A tryptophan on a β-strand, with acidic side chains and a short loop nearby, marks the site studied here on an N-acetyltransferase from Alphaproteobacteria. The binder is an antibody Fv. All structures are models, and all effects on binding are predicted from them rather than measured.

Target sequence: MSDLTLHDDGRQLTTDVEGHELVIRYDWQSDDVMRVDFVGVPSALGGRGLGTKLVGKLVEKARAENFKLVPICGFARTQIDRHPDWKDVLA

Starting design: VH: QVQLVQSGAEVKKPGSSVKVSCKASGYIFKRVLYHWVRQAPGQGLEWMGIIVVYTSDTYYNQRFKGRVTITADESTSTAYMELSSLRSEDTAVYYCARQDLVKRYIEYWGQGTLVTVSS VL: DIVMTQTPLSLSVTPGQPASISCRSSQSLVNFGGDNMLHWYLQKPGQSPQLLIYKGSNRYSGVPDRFSGSGSGTDFTLKISRVEAEDVGVYYCMQGLQLPATFGQGTKLEIK

Predicted complex (target, then binder):
Amino acid sequence: MSDLTLHDDGRQLTTDVEGHELVIRYDWQSDDVMRVDFVGVPSALGGRGLGTKLVGKLVEKARAENFKLVPICGFARTQIDRHPDWKDVLA
Amino acid sequence: QVQLVQSGAEVKKPGSSVKVSCKASGYIFKRVLYHWVRQAPGQGLEWMGIIVVYTSDTYYNQRFKGRVTITADESTSTAYMELSSLRSEDTAVYYCARQDLVKRYIEYWGQGTLVTVSS
Amino acid sequence: DIVMTQTPLSLSVTPGQPASISCRSSQSLVNFGGDNMLHWYLQKPGQSPQLLIYKGSNRYSGVPDRFSGSGSGTDFTLKISRVEAEDVGVYYCMQGLQLPATFGQGTKLEIK
Repeated sequence: MSDLTLHDDGRQLTTDVEGHELVIRYDWQSDDVMRVDFVGVPSALGGRGLGTKLVGKLVEKARAENFKLVPICGFARTQIDRHPDWKDVLA
Repeated sequence: QVQLVQSGAEVKKPGSSVKVSCKASGYIFKRVLYHWVRQAPGQGLEWMGIIVVYTSDTYYNQRFKGRVTITADESTSTAYMELSSLRSEDTAVYYCARQDLVKRYIEYWGQGTLVTVSS
Repeated sequence: DIVMTQTPLSLSVTPGQPASISCRSSQSLVNFGGDNMLHWYLQKPGQSPQLLIYKGSNRYSGVPDRFSGSGSGTDFTLKISRVEAEDVGVYYCMQGLQLPATFGQGTKLEIK
């Protein structure tokens, strides 16, 4: 559980944790700008910091693939605001 | 303009497999996916699955569970669909179709490949 | 799976007259960004499908302005203001919101 692998189905990024699906729903605005629409962690997995880890994995992906984020999702925006070292991925 | 050219028609026996290729030419976007869609004679369009090329992630229609394998070779701009354990009801025209993730719709279709399954 | 229902399944039209095709989905096709993830395709006889309308109402490049799309959520309409001989074929709506992607049954348009 310490390292989440993101899978892309063309409209969202997903990962499985203990049989539950965590999700980041997105919309590519250009080849280099991703709009982040929703971050979902099932309530059964709540309180374990998995939402923050999920956003962190998205930040890692953005750096590795050289794209920027537009977080219209409040949770994603809040997590990036709380981690100043993640602000390089903001469009 | 992007063109998709598919491999030629095939005649197959029940129980065998077929692998259809789809080669893209023209301008290539960074983030693309290929759909595979089939059409039995006189019937509508049936979605089979996708590959997200830059991640190699695949998703298949549950109706084909275990029989469809979709792959892509980025170096040749070619996608492949393999259908195994063929039955007569798999006789159809098989289309590849290409979507740029930014555009959010299927924009380009191959010419189709007729696969006939008969004994 | 999102079920797409087209009506009518067959349509015979006098040239120059309007045509209207309905597509209804089993659930809303609006994504989080507010886009209607519904697209219209035409398959002319002997040809591959070709895109006409994307995201409910946007005409694809090169599509004549006699084609228009409208609707939102679960109810969508494709209209042809004046049918021409080249418009014959089978029209499909397709949802791109969820996997598996699904098509309507098709509407065959013929000239009277």

The tryptophan is target Trp28, and the loop includes target His7 to Arg11. Numbering runs sequentially along each chain and follows no antibody scheme. Each trial alters the working design, meaning the best so far.

## Trial 1

Problem: What verdict would you give heavy-chain R31I/T55D?

Solution: Strongly unfavourable; predicted binding falls sharply. In CDR-H1, Arg31 lies against target Trp28, hydrogen-bonds to the Asp31 backbone and forms a salt bridge with Glu65. Isoleucine cannot supply those polar links, and the new CDR-H2 aspartate may repel target Asp8. The variant cannot be placed reliably, and neither mutation can be blamed alone.

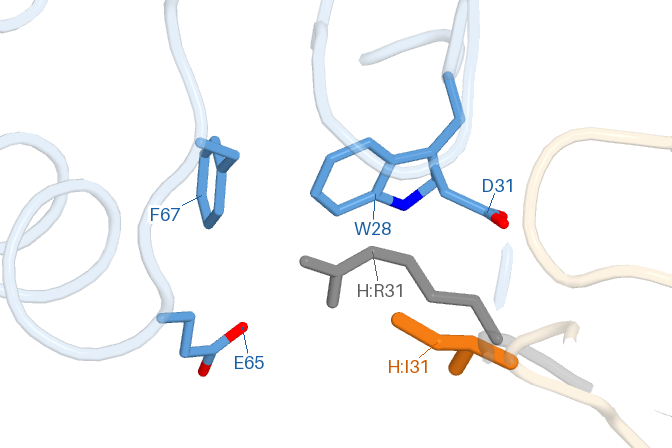
Heavy-chain R31I is laid onto the earlier pose near target Trp28, Asp31 and Glu65, with the old side chain gray, the new one orange and the target's residues blue. Only one of the repeated predictions is pictured each time, with dashes for its possible hydrogen bonds; some don't hold up in repeat predictions, and the text doesn't count them.

## Trial 2

Problem: Explain whether heavy-chain T55I gains or loses affinity compared with the working design.

Solution: Neither; predicted affinity is conserved. Threonine only grazes target Asp8 and Lys61, and isoleucine does likewise while brushing Leu6. Neighbouring heavy-chain Tyr54 gains a hydrogen bond to target Lys61, without evident benefit. Threonine stays.

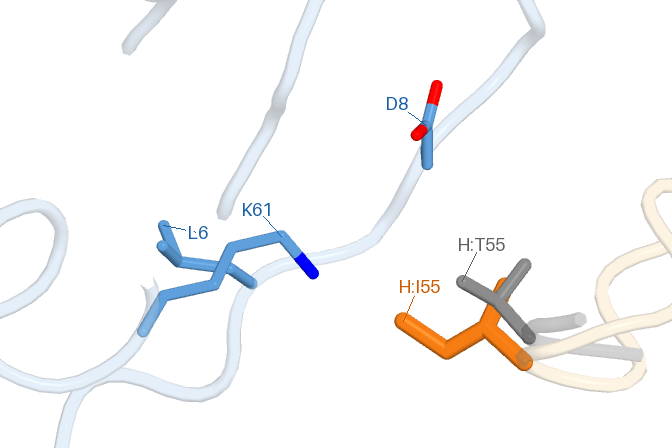
Heavy-chain T55I is shown with target Leu6, Asp8 and Lys61.

## Trial 3

Problem: True or false: with heavy-chain L101A, predicted binding falls below that of the working design.

Solution: False; it is predicted to bind better. In CDR-H3, leucine rests against target Gly10 and Trp28, whereas alanine scarcely reaches Trp28. Reduced contact does not explain a gain, though the smaller residue may relieve crowding. L101A joins the working design.

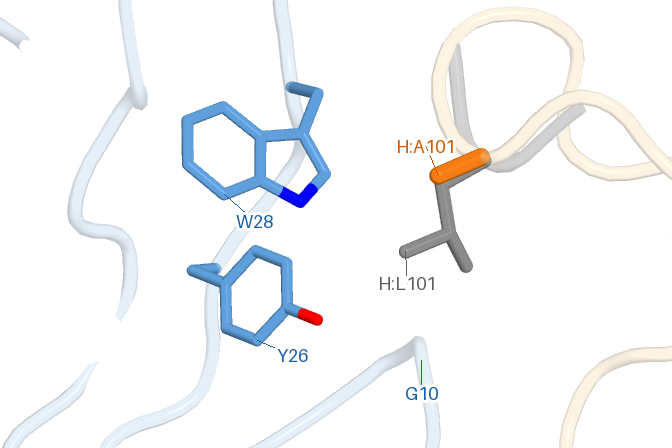
Heavy-chain L101A is shown with target Gly10, Tyr26 and Trp28.

## Trial 4

Problem: How would you judge heavy-chain Y59A/R104D for binding?

Solution: Unfavourable; computed binding goes down. Alanine gives up the tyrosine's packing against target Asp8 and Asp9. In CDR-H3, Arg104 touches target Arg11 and pairs with Asp27, whereas its replacement sets a negative charge beside that aspartate. Either change could be costly, and neither is kept.

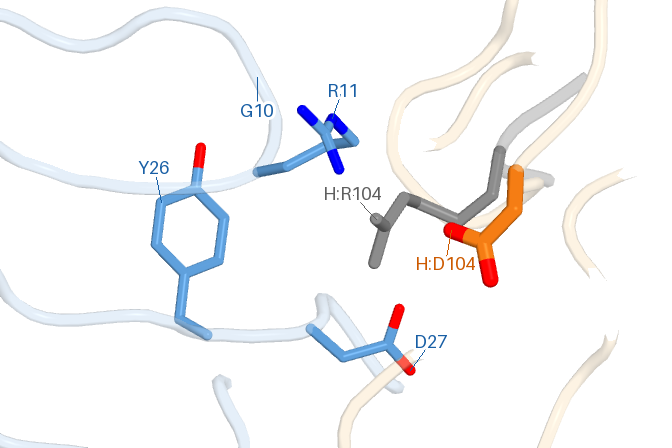
Heavy-chain R104D is shown with target Arg11, Tyr26 and Asp27.

## Trial 5

Problem: Does heavy-chain V52I gain or lose affinity, and why?

Solution: It loses predicted affinity. Both side chains sit against target Asp8 and Asp9, but elsewhere light-chain Phe32 trades target Arg25 and Phe38 for Ile72. The extra bulk in CDR-H2 may shift how the whole antibody sits. Valine stays.

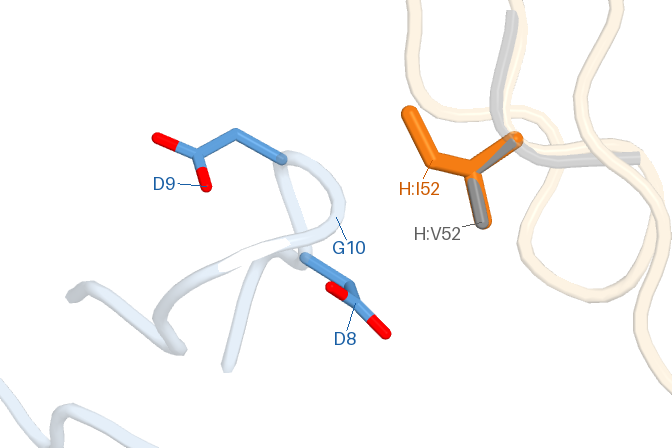
Heavy-chain V52I is shown with target Asp8, Asp9 and Gly10.

## Trial 6

Problem: True or false: heavy-chain K30R weakens predicted binding.

Solution: False; it is expected to bind about as well. Arginine preserves the lysine's contact with target Asp31 and salt bridge to Asp32, as suits another long, positive side chain. Added hydrogen bonds to the backbone of target Asp31 and Glu65 bring no clear advantage, so lysine stays.

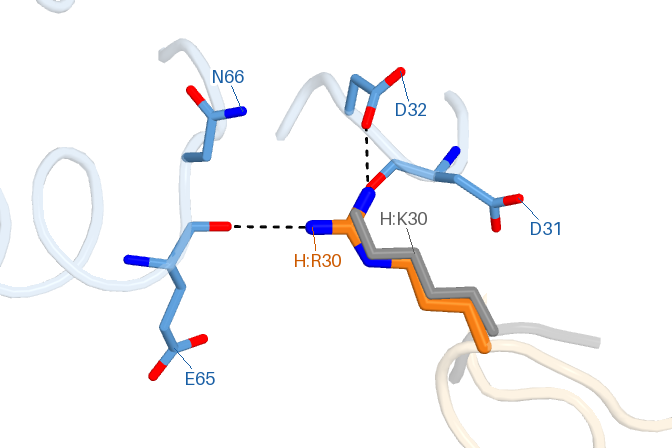
Heavy-chain K30R is shown with target Asp31, Asp32 and Glu65.

## Trial 7

Problem: What is your verdict on heavy-chain D57L/R104W?

Solution: Strongly unfavourable; predicted binding drops steeply. Leucine cannot reproduce the hydrogen bonds from heavy-chain Asp57 to target His7 and the Asp8 backbone, nor can tryptophan replace the arginine's salt bridge to target Asp27. These are plausible costs, but the variant has no dependable modelled position from which to judge them. The pair is dropped.

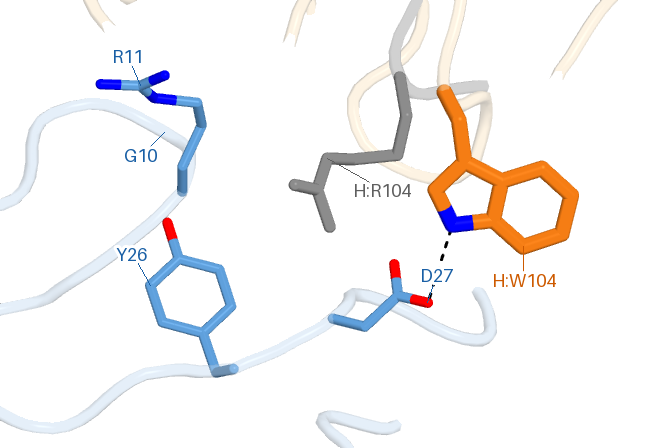
Heavy-chain R104W is shown with target Arg11, Tyr26 and Asp27.

## Trial 8

Problem: Explain whether light-chain L99A gains or loses affinity.

Solution: It loses a great deal of predicted affinity. This CDR-L3 leucine lies against target Asp9, while alanine merely brushes Arg11. The longer hydrocarbon chain seems necessary to reach the loop, and closer contact between heavy-chain Ala101 and target Trp28 does not compensate. Leucine stays.

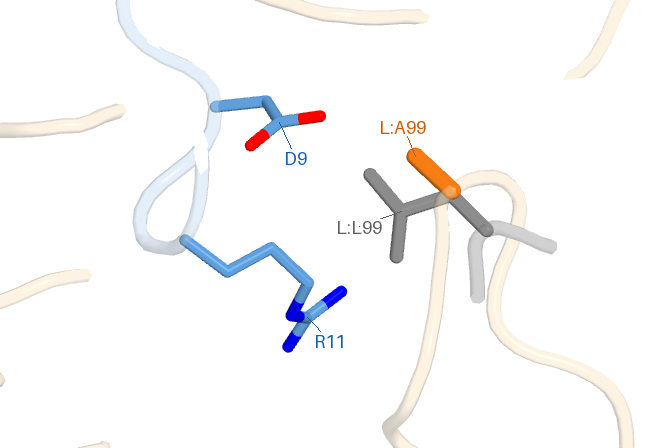
Light-chain L99A is shown with target Asp9 and Arg11.

## Trial 9

Problem: True or false: with heavy-chain K30R/light-chain L99G, predicted binding falls below that of the working design.

Solution: True; it is predicted to bind far less well. Arginine retains the salt bridge to target Asp32, but glycine loses the leucine's contact with target Asp9. Because K30R alone is neutral on this same design, L99G is the likely cause. Neither is kept.

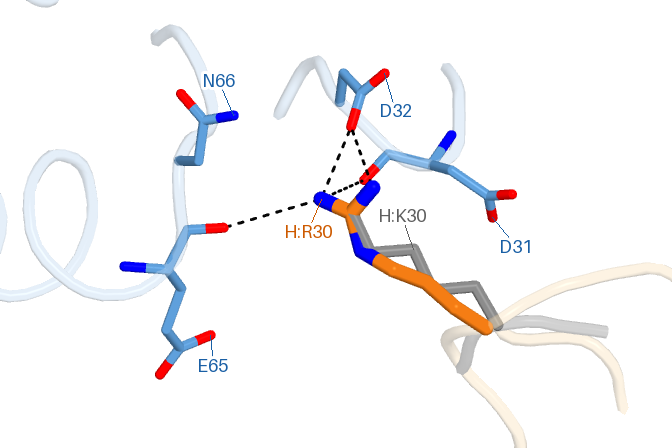
Heavy-chain K30R is shown with target Asp31, Asp32 and Glu65.

## Trial 10

Problem: What verdict would you give light-chain L99V?

Solution: Strongly unfavourable; computed binding goes far down. Valine still meets target Asp9, so the contacts do not explain the loss. Together with the alanine and glycine variants, this suggests that leucine's length and shape matter beyond simply touching the loop. Leucine stays.

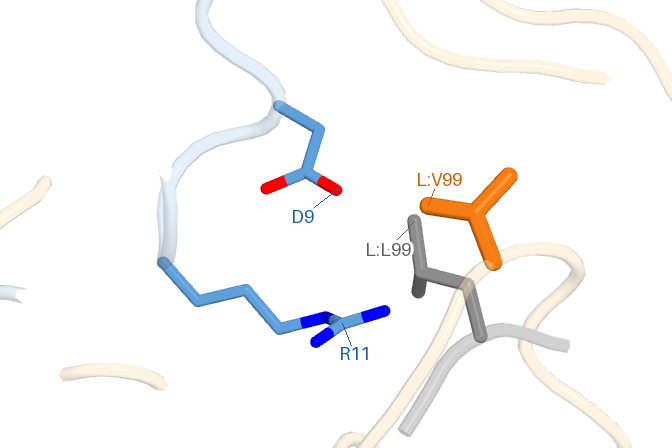
Light-chain L99V is shown with target Asp9 and Arg11.

## Trial 11

Problem: Does heavy-chain L33K gain or lose affinity?

Solution: It loses heavily in predicted affinity. This CDR-H1 leucine skims target Asp9 and Gly10, and the lysine variant finds no reliable placement. Despite the nearby aspartate, a positive charge may be hard to bury here or may be repelled by target Arg11. The mutation is dropped.

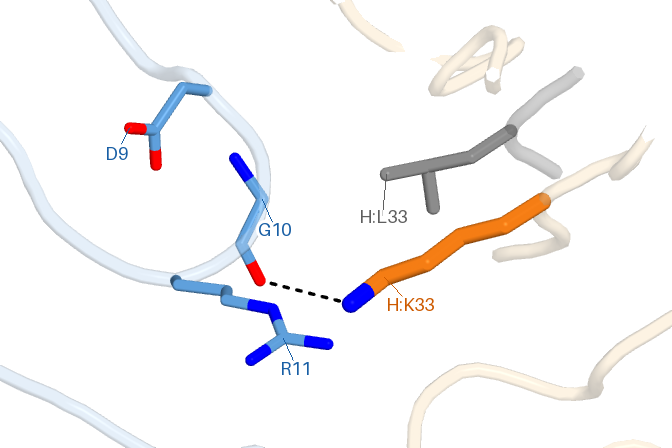
Heavy-chain L33K is shown with target Asp9, Gly10 and Arg11.

## Trial 12

Problem: True or false: heavy-chain V102K weakens predicted binding.

Solution: False; modelled binding is about level. Lysine keeps the valine's contact with target Ser30, reaches Trp28 and forms a salt bridge with Asp31. Meanwhile, heavy-chain Arg31 loses its bridge to target Glu65, so gain and loss may cancel. Valine stays.

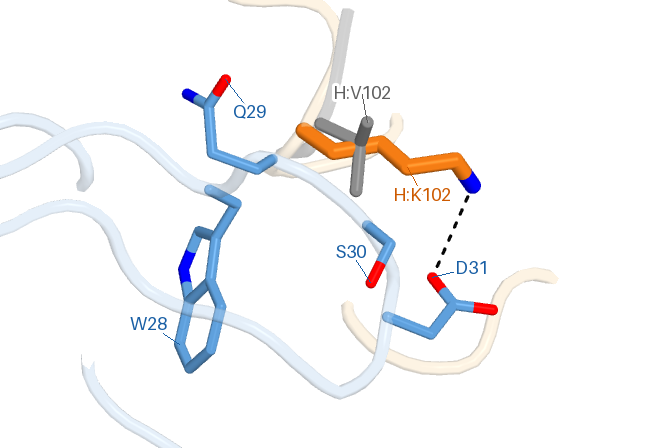
Heavy-chain V102K is shown with target Trp28, Ser30 and Asp31.

## Trial 13

Problem: How would you judge heavy-chain L33Y/Y54K for binding?

Solution: Favourable; predicted binding goes up. Where leucine hardly meets the loop, heavy-chain Tyr33 rests on target Gly10 and hydrogen-bonds to its backbone, as well as to Tyr26 and Trp28. Heavy-chain position 54 exchanges a hydrogen bond to target Trp28 for packing against Glu65. The hydrogen bond to target His7 also passes from heavy-chain Asp57 to the Thr58 backbone.

The ring may fill spare room, and lysine may suit its acidic neighbour, but their contributions cannot be separated. Both join the working design.

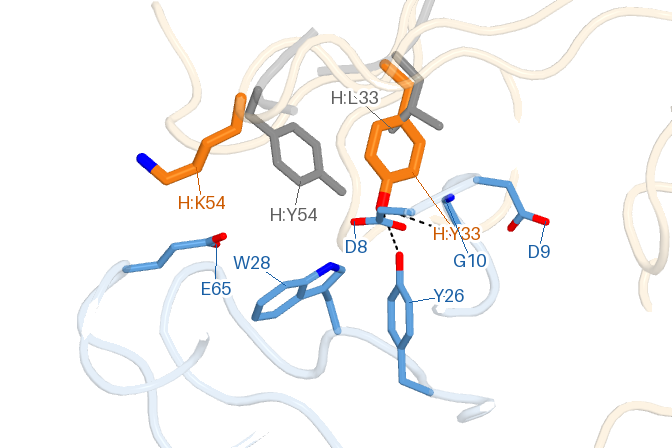
Heavy-chain L33Y/Y54K is shown with target Gly10, Tyr26, Trp28 and Glu65.

## Trial 14

Problem: Explain whether heavy-chain R104D alone gains or loses affinity.

Solution: Neither; predicted affinity is conserved. A salt bridge to target Asp27 gives way to a like-charge pairing, but removing the arginine from beside target Arg35 may offset that cost. This hints that Y59A drives the loss in trial 4, although the working design has since changed. Arginine stays.

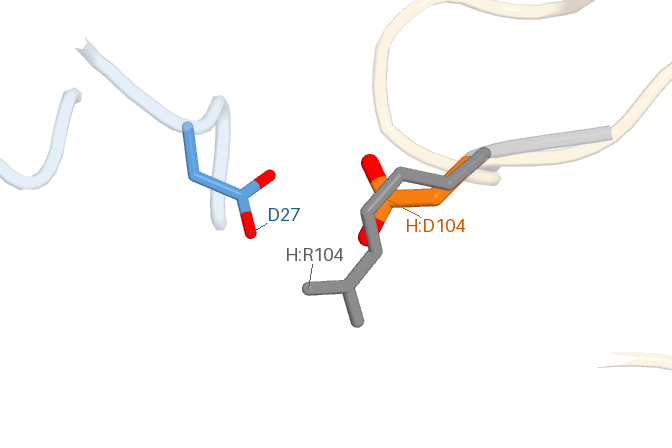
Heavy-chain R104D is shown with target Asp27.

## Trial 15

Problem: True or false: with heavy-chain T55R/R104K, predicted binding falls below that of the working design.

Solution: True; it is expected to bind far less well. Heavy-chain Lys104 keeps the bridge to target Asp27 and adds a hydrogen bond to the Trp28 backbone. Heavy-chain Arg55, replacing a threonine with only glancing contacts, pairs with target Glu65 but approaches the positive Lys61. Repulsion or crowding there may be responsible, though neither mutation is tested alone. Both are dropped.

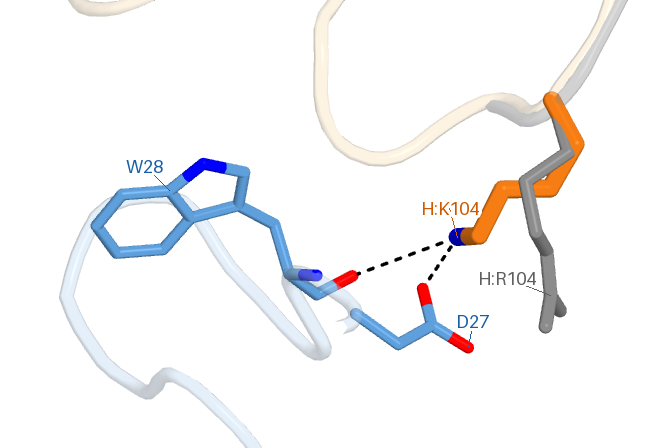
Heavy-chain R104K is shown with target Asp27 and Trp28.

## Trial 16

Problem: What is your verdict on heavy-chain K30H?

Solution: Neutral; predicted binding is flat. In this working design the lysine simply leans on target Asp31, and histidine does the same. Along with K30R, this suggests a fairly tolerant position. Lysine stays.

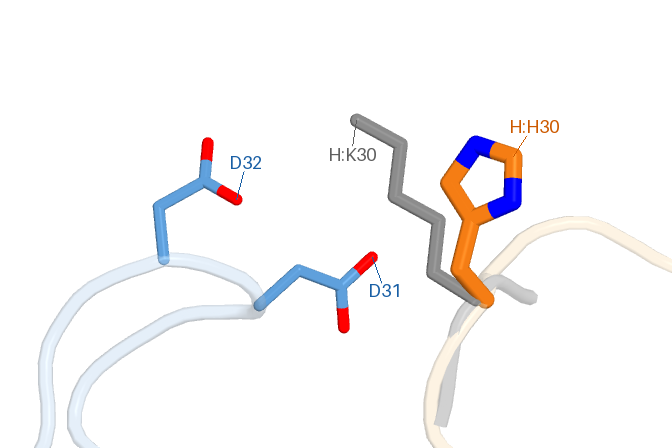
Heavy-chain K30H is shown with target Asp31 and Asp32.

## Trial 17

Problem: Does heavy-chain R31F gain or lose affinity, and why?

Solution: It loses much of its predicted affinity. Phenylalanine still lies against target Trp28, but the contacts with Asp31 and the salt bridge to Glu65 disappear. Heavy-chain Lys30 finds new hydrogen bonds to the target backbone without rescuing the variant. Aromatic packing apparently cannot replace arginine's polar interactions, so arginine stays.

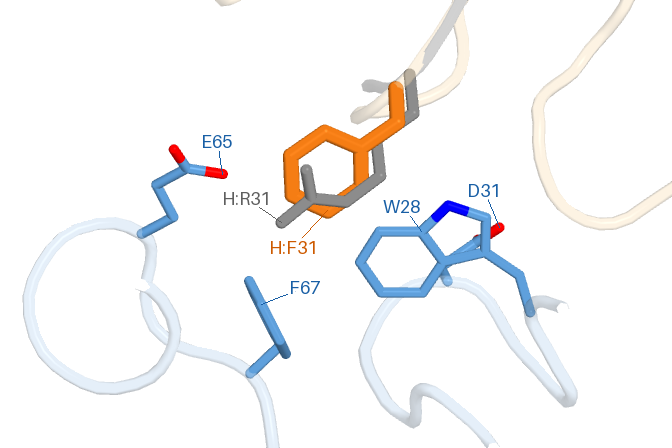
Heavy-chain R31F is shown with target Trp28, Asp31 and Glu65.

## Trial 18

Problem: True or false: heavy-chain Q99E weakens predicted binding.

Solution: False; it is predicted to bind better. This CDR-H3 glutamine has no lasting contact with the target, whereas the similarly sized glutamate forms a salt bridge with target Arg11. The new pairing seems to outweigh the loss of heavy-chain Tyr33's hydrogen bonds and the approach of like charges, with heavy-chain Asp100 near target Asp31 and heavy-chain Arg104 near target Arg11. Q99E joins the working design.

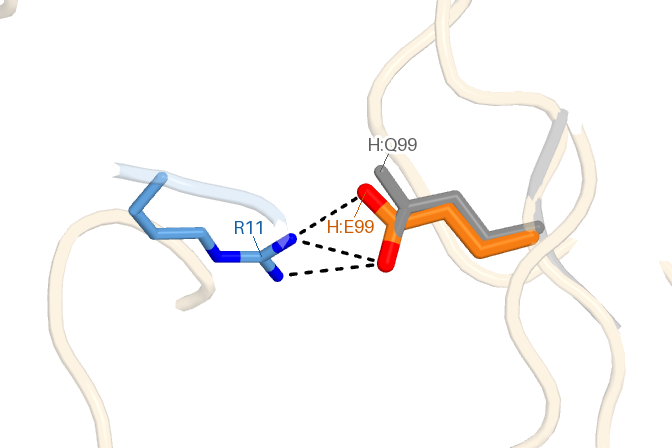
Heavy-chain Q99E is shown with target Arg11.

## What the predictions favour

The best design overall carries heavy-chain L33Y/Y54K/Q99E/L101A. It is predicted to bind far better than the start, and its interface is modelled with confidence.

Final design: VH: QVQLVQSGAEVKKPGSSVKVSCKASGYIFKRVYYHWVRQAPGQGLEWMGIIVVKTSDTYYNQRFKGRVTITADESTSTAYMELSSLRSEDTAVYYCAREDAVKRYIEYWGQGTLVTVSS VL: DIVMTQTPLSLSVTPGQPASISCRSSQSLVNFGGDNMLHWYLQKPGQSPQLLIYKGSNRYSGVPDRFSGSGSGTDFTLKISRVEAEDVGVYYCMQGLQLPATFGQGTKLEIK

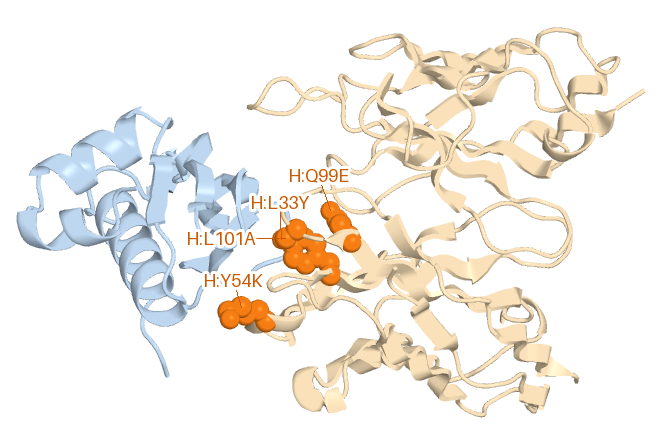
The whole final complex is shown with the target pale blue, the binder pale orange and the side chains that differ from the start as orange spheres.

Around target Trp28, the predictions favour arginine at heavy-chain 31, where it combines packing on the ring with polar links to target Asp31 and Glu65. They prefer a small alanine to leucine at heavy-chain 101, and support tyrosine at heavy-chain 33 and lysine at 54 as a pair.

Along the target loop, they favour leucine at light-chain 99 against target Asp9, valine over isoleucine at heavy-chain 52, and glutamate at heavy-chain 99 to meet target Arg11. Heavy-chain Asp57 and Tyr59 also appear worth keeping, though that evidence comes only from paired mutations.

Heavy-chain 30, 55, 102 and 104 each tolerate at least one replacement with little predicted change, and an added salt bridge is no guarantee of improvement. The predictions argue against shortening light-chain Leu99, making heavy-chain 31 hydrophobic, placing lysine at heavy-chain 33 and, less certainly, putting either charge at heavy-chain 55.